Researcher: The target is a tetratricopeptide repeat protein from Erwinia amylovora: SGQDSMLPLAKSLFQHLLKQDDRNSELWLKLSGLYNMAHDLAREERCLQNAIQRDAANAVNILRMATVYSHTGRLEEAKALCQKALKGQLSAI

The starting nanobody, numbered sequentially along its chain, is: QVQLAESGGGLVQPGGSLRLSCSASGGIDSIDIIGWYRQAPGKQRELVASILVRGSGTTNYADSVKGRFTISRDNVEKRVYLEMNNLKPEDTAVYYCNADRRVFEYWGQGTQVTVSS

In silico complex, binder last:
Amino acid sequence: SGQDSMLPLAKSLFQHLLKQDDRNSELWLKLSGLYNMAHDLAREERCLQNAIQRDAANAVNILRMATVYSHTGRLEEAKALCQKALKGQLSAI
Amino acid sequence: QVQLAESGGGLVQPGGSLRLSCSASGGIDSIDIIGWYRQAPGKQRELVASILVRGSGTTNYADSVKGRFTISRDNVEKRVYLEMNNLKPEDTAVYYCNADRRVFEYWGQGTQVTVSS
Repeated sequence: SGQDSMLPLAKSLFQHLLKQDDRNSELWLKLSGLYNMAHDLAREERCLQNAIQRDAANAVNILRMATVYSHTGRLEEAKALCQKALKGQLSAI
Repeated sequence: QVQLAESGGGLVQPGGSLRLSCSASGGIDSIDIIGWYRQAPGKQRELVASILVRGSGTTNYADSVKGRFTISRDNVEKRVYLEMNNLKPEDTAVYYCNADRRVFEYWGQGTQVTVSS
């Protein structure tokens, strides 16, 4: 319940910061978390797309998107995303 | 800047149906997400449904409306619809269209839906 009363304030803050600099992957990831808490899968997915576009190798962004795919019945997309991330990590070695 | 226009509200008996429509100035092609929220007197505004207009078309619904409400987009008419079936008195509220373009959030003026005998 405490988190519910803080959601509009936190959302407004992250939106304000992103208006000043929308290239920050972490802010997009944090905003996606607020939409997750609000049970808005569509907005969560859009925010994660933006986070990944700004930091494609970040495992947290990828795992969060794979979770969204899994929860929306897109299991093959989730598997493919995770496999791509693992290959990228191996290639960097 | 985006201006949103809702239509389709009204008075309906329990079990009835309504279709709400939302359009955006400049068309929905520039909009990432369109959603419907509702607010009953004395209650907080709550998410009813949303759709990722650009991209996958991912939809989301509040538990209280799943199976009864359907959000969809019409790329020909450039509108987003909320089909509301099997309406109940607890669905009575002002319904707002809401849209996100990047980080910018826009709201319509709202349309009243009243479900009453």

Modeller: None of these binders has been made or assayed; all structures and effects on binding are predictions.

Researcher: What happens with Asp32Thr in CDR1, plus Ala99Thr and Asp100Glu in CDR3?

Modeller: The combination is predicted to impair binding. In the starting binder, Asp32 forms a salt bridge with target Arg46, Asp100 forms one with target Arg43, and Ala99 has no steady contact. Threonine cannot replace the charge at 32, which may matter, but this candidate has no reliable docked structure to check.

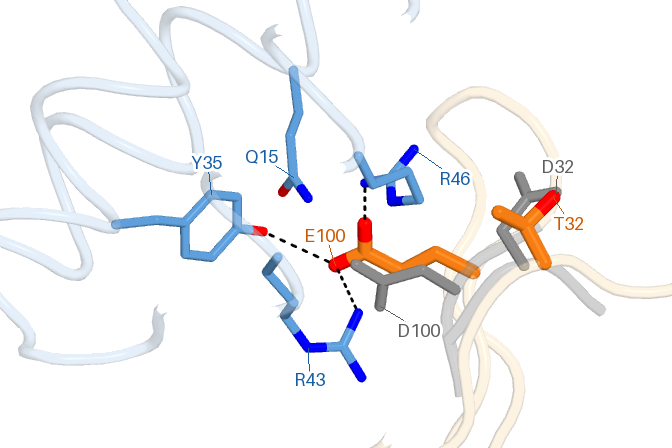
Asp100Glu and Asp32Thr near target Arg43 and Arg46, with old side chains gray, new ones orange and target residues blue. These views use one predicted model apiece and draw its polar contacts as dashes; the description keeps to bonds found in a majority of the models.

Researcher: And Val53Ile in CDR2, with Arg101Leu and Arg102Gly?

Modeller: That candidate underperforms badly in silico, and its placement is uncertain. Of the three original residues, only Arg102 has a steady contact, a salt bridge to target Asp22. Glycine cannot make it, though that need not be the cause.

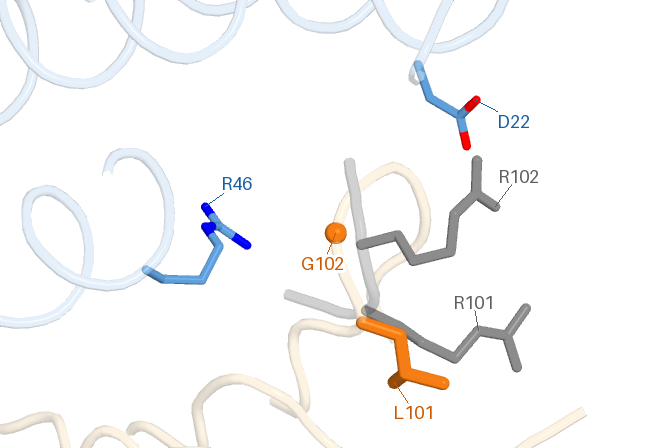
Arg102Gly and Arg101Leu with target Asp22 and Arg46.

Researcher: How about Ile33Trp, Thr58Asp and Phe104Asp?

Modeller: They are predicted to be strongly deleterious, leaving no dependable binding mode. Binder Ile33 rests against target Ala42, Arg43 and Arg46, where tryptophan may be too bulky. Aspartate at 58 would put a negative charge by target Glu45, threonine's hydrogen-bond partner, and at 104 it removes a ring lying against target Lys19. Any of these could contribute.

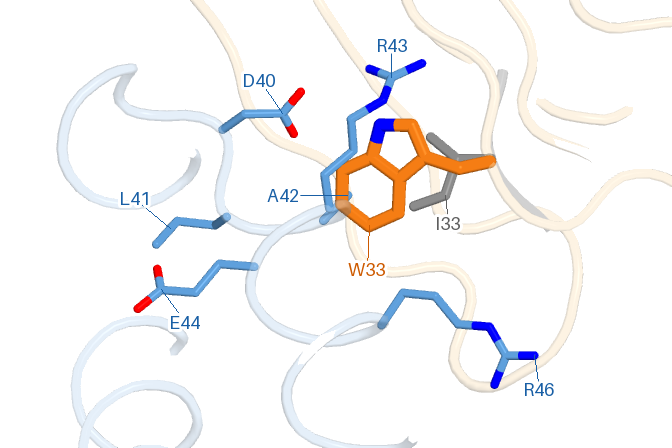
Ile33Trp laid onto the earlier design's pose, near target Ala42, Arg43 and Arg46.

Researcher: What about Ile33Val and Gly35Ser in CDR1, with Arg54Lys in CDR2?

Modeller: These are predicted to improve binding, and all three enter the current lead. Valine keeps isoleucine's contacts, while serine adds a hydrogen bond to target Arg43, which glycine only grazed. Residue 54 has no steady partner either way. Framework Asn60 also gains hydrogen bonds to the backbone of target Leu41 and Ala42. The credit belongs to the set.

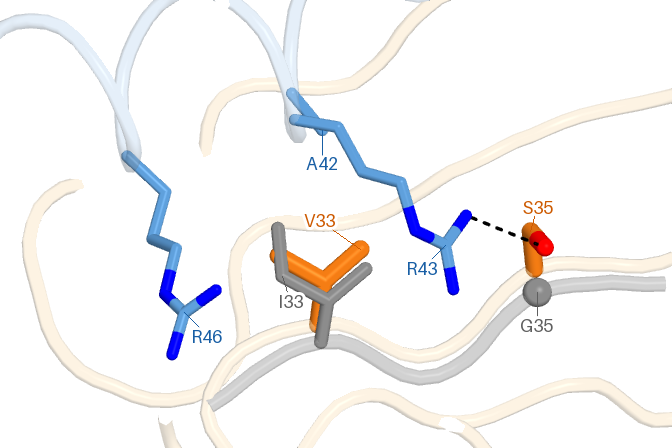
Ile33Val and Gly35Ser beside target Ala42, Arg43 and Arg46.

Researcher: Suppose two are reversed, Val33Ile and Ser35Gly, alongside Arg102Lys?

Modeller: The change is predicted to be neutral, so the current lead stays. Isoleucine covers the same patch, and lysine keeps the bridge to target Asp22, though it lies near the target's positive Arg54. The serine's hydrogen bond disappears, but binder Val103 and Glu105 pick up target Gln15, perhaps compensating.

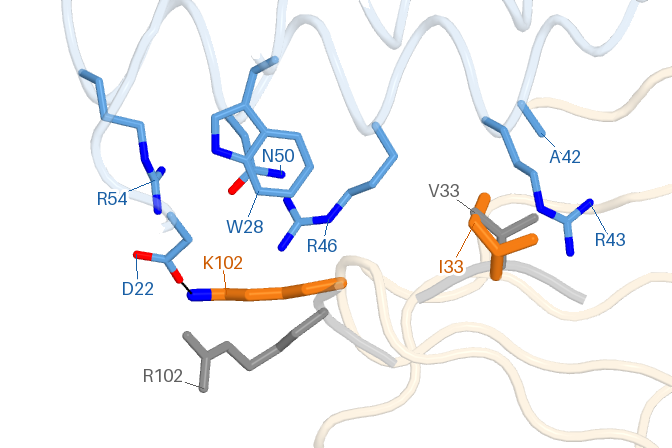
Val33Ile and Arg102Lys with target Asp22, Ala42, Arg43 and Arg46.

Researcher: What do Asp100Glu and Arg102Asn do?

Modeller: In silico they match the current lead, without replacing it. Glutamate keeps the bridges that aspartate now makes to target Arg43 and Arg46, and adds a hydrogen bond to target Tyr35. Asparagine retains a backbone hydrogen bond to Arg46 but loses Asp22, suggesting that this salt bridge is dispensable.

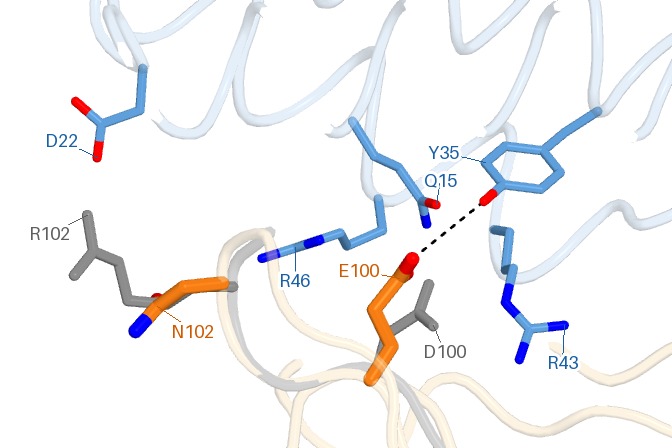
Asp100Glu and Arg102Asn with target Asp22, Tyr35, Arg43 and Arg46.

Researcher: And Gly55Pro alone, in CDR2?

Modeller: It is predicted to leave binding about unchanged and is not kept. Proline touches target Gln49, where glycine had no steady contact, but the extra packing apparently adds little.

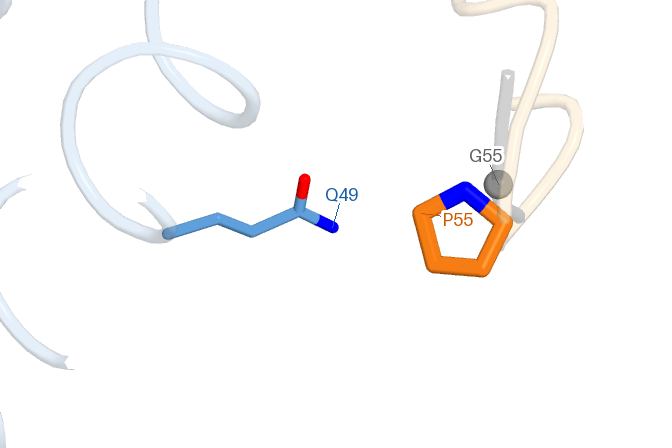
Gly55Pro beside target Gln49.

Researcher: How does Ser35Val fare?

Modeller: This mutation is predicted to be neutral, so serine stays. Valine trades the hydrogen bond to target Arg43 for nonpolar contact with it, while binder Ser50 and Asn60 lose touch with target Asp40. The site seems to accept a small side chain without a hydroxyl.

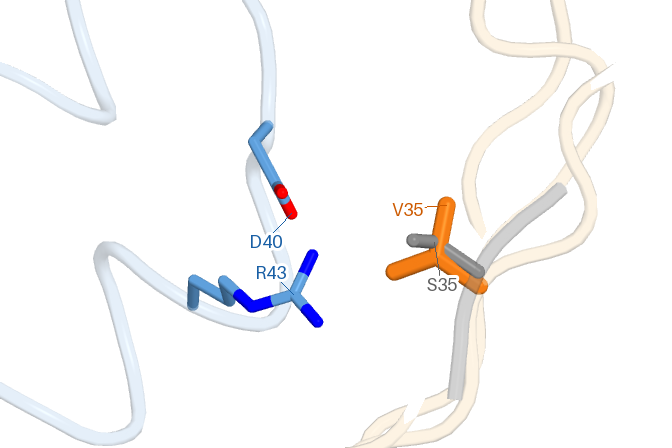
Ser35Val with target Asp40 and Arg43.

Researcher: What about Ser50Arg in CDR2, with Arg102Thr and Phe104Leu?

Modeller: A large loss of binding is predicted, and no trustworthy complex emerges. Binder Ser50 hydrogen-bonds to target Asp40; arginine complements that charge but may not fit. The other mutations remove the charge facing target Asp22 and the ring against target Lys19, so the cause is unresolved.

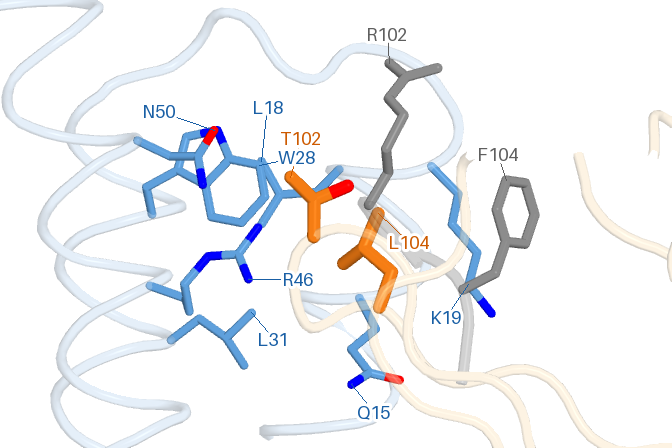
Phe104Leu and Arg102Thr near target Lys19, Trp28 and Arg46.

Researcher: And Ser50Thr with Asp100Gln?

Modeller: The pair underperforms the current lead in silico. Threonine leans on target Ala42 instead of bonding to Asp40. Glutamine offers target Arg43 a hydrogen bond in place of aspartate's packing and its bridges to both arginines. Either change could be responsible.

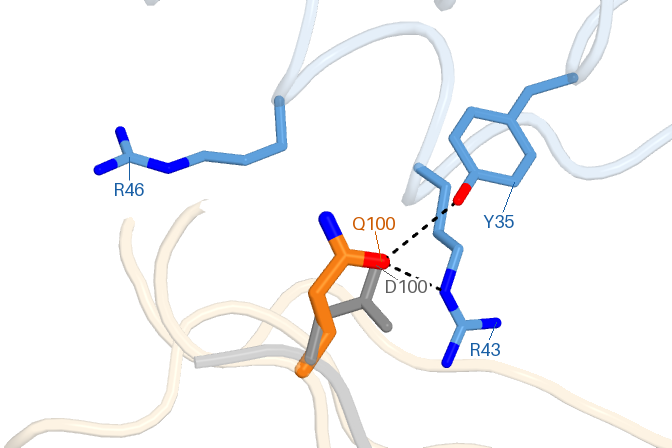
Asp100Gln with target Tyr35, Arg43 and Arg46.

Researcher: What comes of Asn98Ser and Phe104Tyr in CDR3?

Modeller: They are predicted to be beneficial, and both join the current lead. Tyrosine preserves the ring against target Lys19. The shorter serine gives up asparagine's hydrogen bond to target Arg43, but framework Tyr37 gains one, and binder Val103 reaches target Gln15. Binder Lys54 also nears the like-charged target Arg46, so the contacts explain the gain only partly.

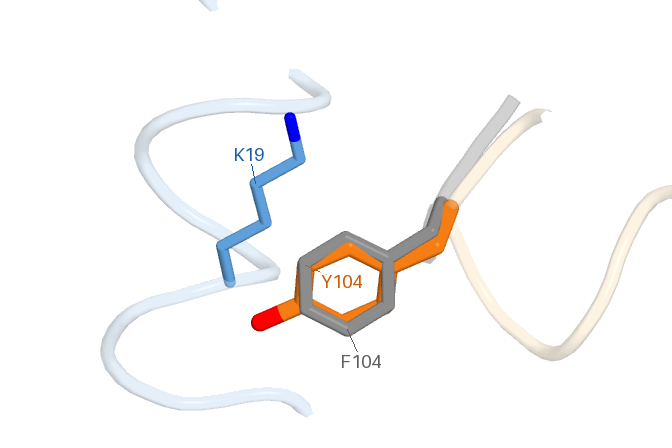
Phe104Tyr beside target Lys19.

Researcher: How about Leu52Ile in CDR2, with Arg102Thr and Val103Thr?

Modeller: Together they are predicted to impair binding. Isoleucine keeps target Ala42 and Glu45 but loses Arg46, and Thr102 gives up the bridge to target Asp22. Thr103 still lies against target Leu18 and Lys19, swapping Gln15 for Trp28. Its hydroxyl may suit that largely nonpolar patch poorly, though no mutation is isolated.

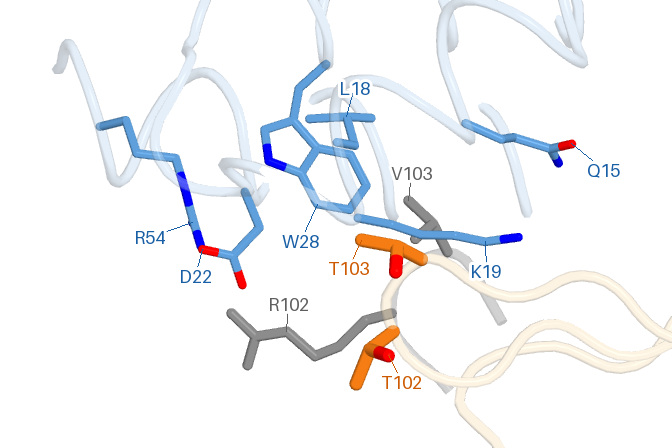
Val103Thr and Arg102Thr with target Leu18, Lys19, Asp22 and Trp28.

Researcher: And Ser35Phe by itself?

Modeller: It is predicted to be strongly deleterious. The ring replaces serine's hydrogen bond with packing against target Ala42 and Arg43, and the binder shifts. Its Val33 loses those same two residues, and its Asp32 stops packing against target Arg46. Since glycine, serine and valine are accommodated, size is the likely problem.

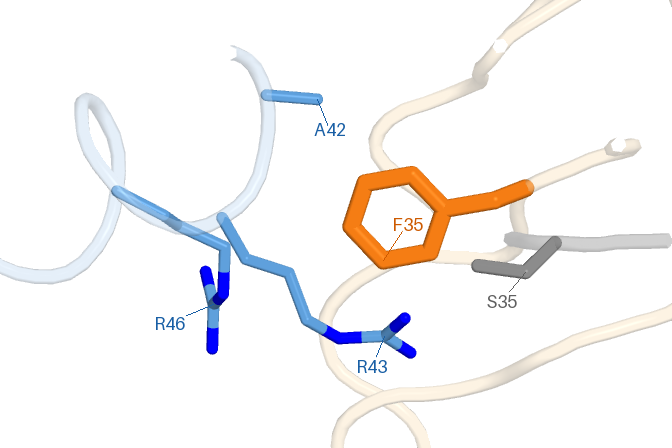
Ser35Phe near target Ala42, Arg43 and Arg46.

Researcher: What about Ser35Gly, Val53Ile and Arg102Gly?

Modeller: That candidate performs about like the current lead in silico and is not adopted. Gly35 drops the hydrogen bond to target Arg43, but binder Ser98 gains one. Residue 53 still has no steady contact. Gly102 loses both the attraction to target Asp22 and the repulsion from target Arg54, which may offset. This casts suspicion on Arg101Leu in the earlier candidate sharing two of these mutations, although the backgrounds differ.

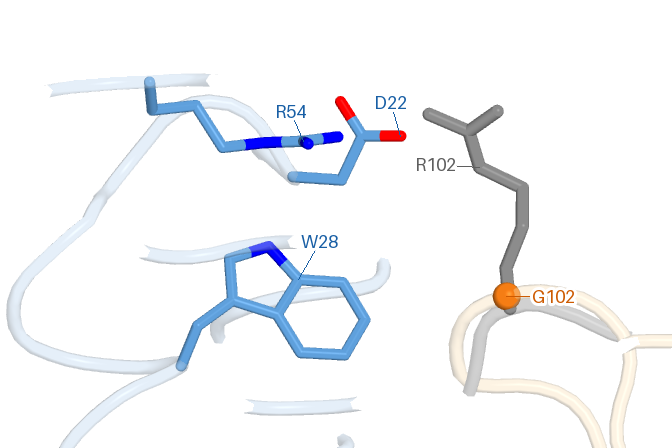
Arg102Gly with target Asp22, Trp28 and Arg54.

Researcher: And Thr58Lys with Glu105Tyr?

Modeller: They are predicted to impair binding severely, with no well-defined complex. Binder Thr58 hydrogen-bonds to target Glu45 and Arg74, and a long lysine could be repelled by the latter. Binder Glu105 bridges to target Lys11 and bonds to Gln15; tyrosine lacks its charge. Both losses are plausible causes.

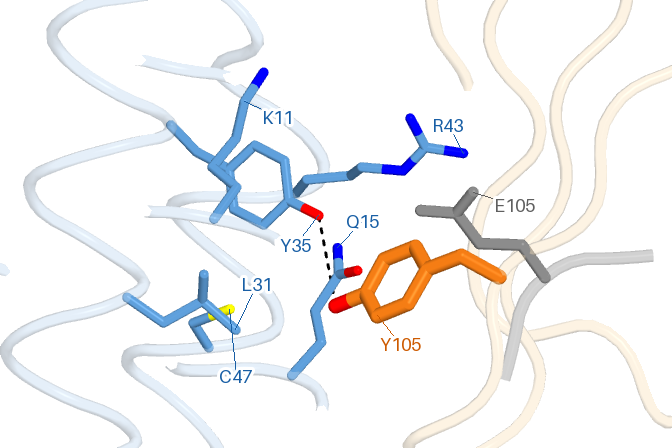
Glu105Tyr near target Lys11, Gln15, Tyr35 and Arg43.

Researcher: What does Asp100Leu do?

Modeller: It outperforms the current lead in silico and is carried forward. Leucine gives up the salt bridge to target Arg43 but packs against both that residue and target Tyr35. An aromatic ring and arginine's hydrocarbon stem plausibly welcome a nonpolar neighbour. Binder Ser35 and Tyr37 also gain hydrogen bonds to target Asp40, and framework Gln44 to target Asp4, though a few other contacts lapse.

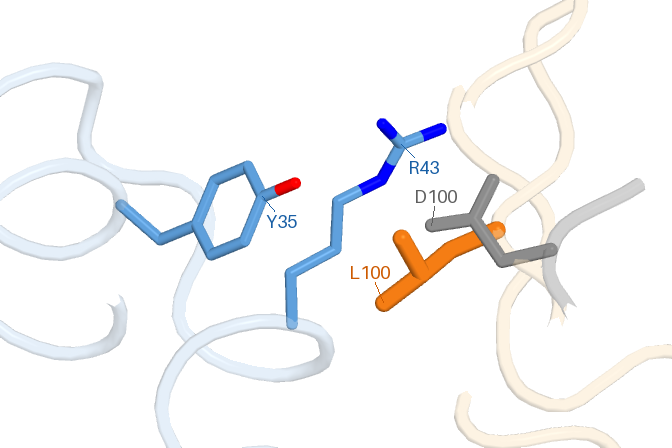
Asp100Leu with target Tyr35 and Arg43.

Researcher: And Leu100Ile with Val103Leu?

Modeller: This pair falls far behind in silico. Isoleucine keeps target Arg43 but misses Tyr35, and the new bonds to Asp40 and Asp4 vanish. Leu103 retains valine's contacts with target Gln15, Leu18, Lys19 and Trp28. Isoleucine's branching near the backbone may fit poorly, but extra bulk at 103 could also be responsible.

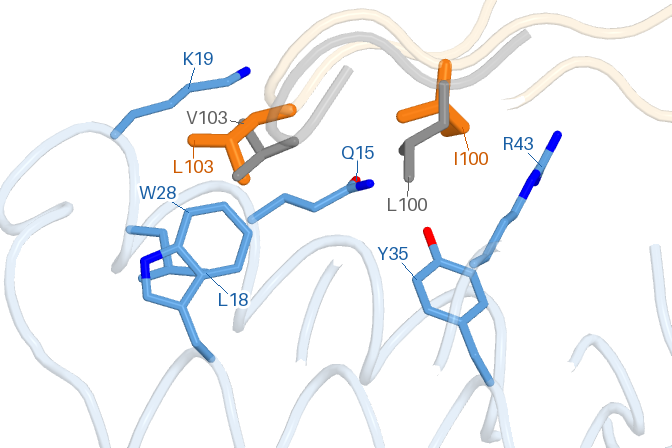
Val103Leu and Leu100Ile with target Leu18, Trp28, Tyr35 and Arg43.

Researcher: Which design comes out best overall?

Modeller: The one carrying Ile33Val, Gly35Ser, Arg54Lys, Asn98Ser, Asp100Leu and Phe104Tyr. It far outperforms the starting binder in silico, with a confidently predicted interface.

Its sequence is: QVQLAESGGGLVQPGGSLRLSCSASGGIDSIDVISWYRQAPGKQRELVASILVKGSGTTNYADSVKGRFTISRDNVEKRVYLEMNNLKPEDTAVYYCSALRRVYEYWGQGTQVTVSS

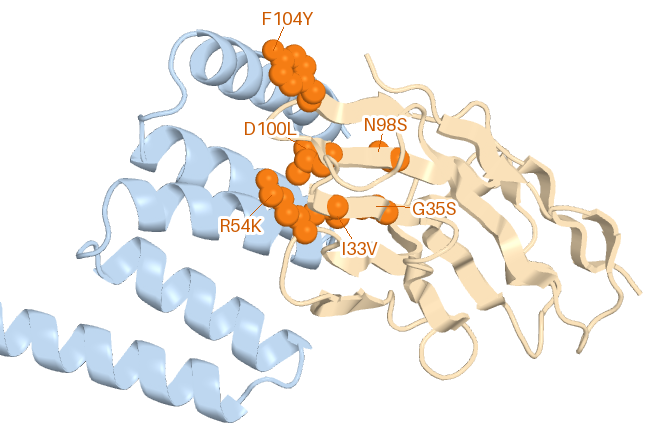
The final complex, with the target pale blue, the binder pale orange and side chains that differ from the start as orange spheres.

Researcher: What does this target want from a binder?

Modeller: The predictions favor a close fit around the target helix bearing Ala42, Arg43 and Arg46. On the binder, that means valine or isoleucine at 33, a small residue at 35, and leucine at 100 reaching target Tyr35. Only at 35 and 100 do single mutations support this.

With less certainty, they favor keeping binder Asp32 and Glu105 opposite target Arg46 and Lys11, and the small hydroxyl residues Ser50 and Thr58 facing target Asp40 and Glu45. Binder Leu52 by target Arg46, Val103 by Leu18 and Trp28, and an aromatic residue at 104 against Lys19 supply further packing. Binder positions 55 and 102 appear more forgiving.

They disfavor a bulky ring at 35 and, from combined mutations only, tryptophan at 33, charges at 50 or 58, and isoleucine at 100 paired with leucine at 103. Here, shape appears to matter more than keeping every salt bridge.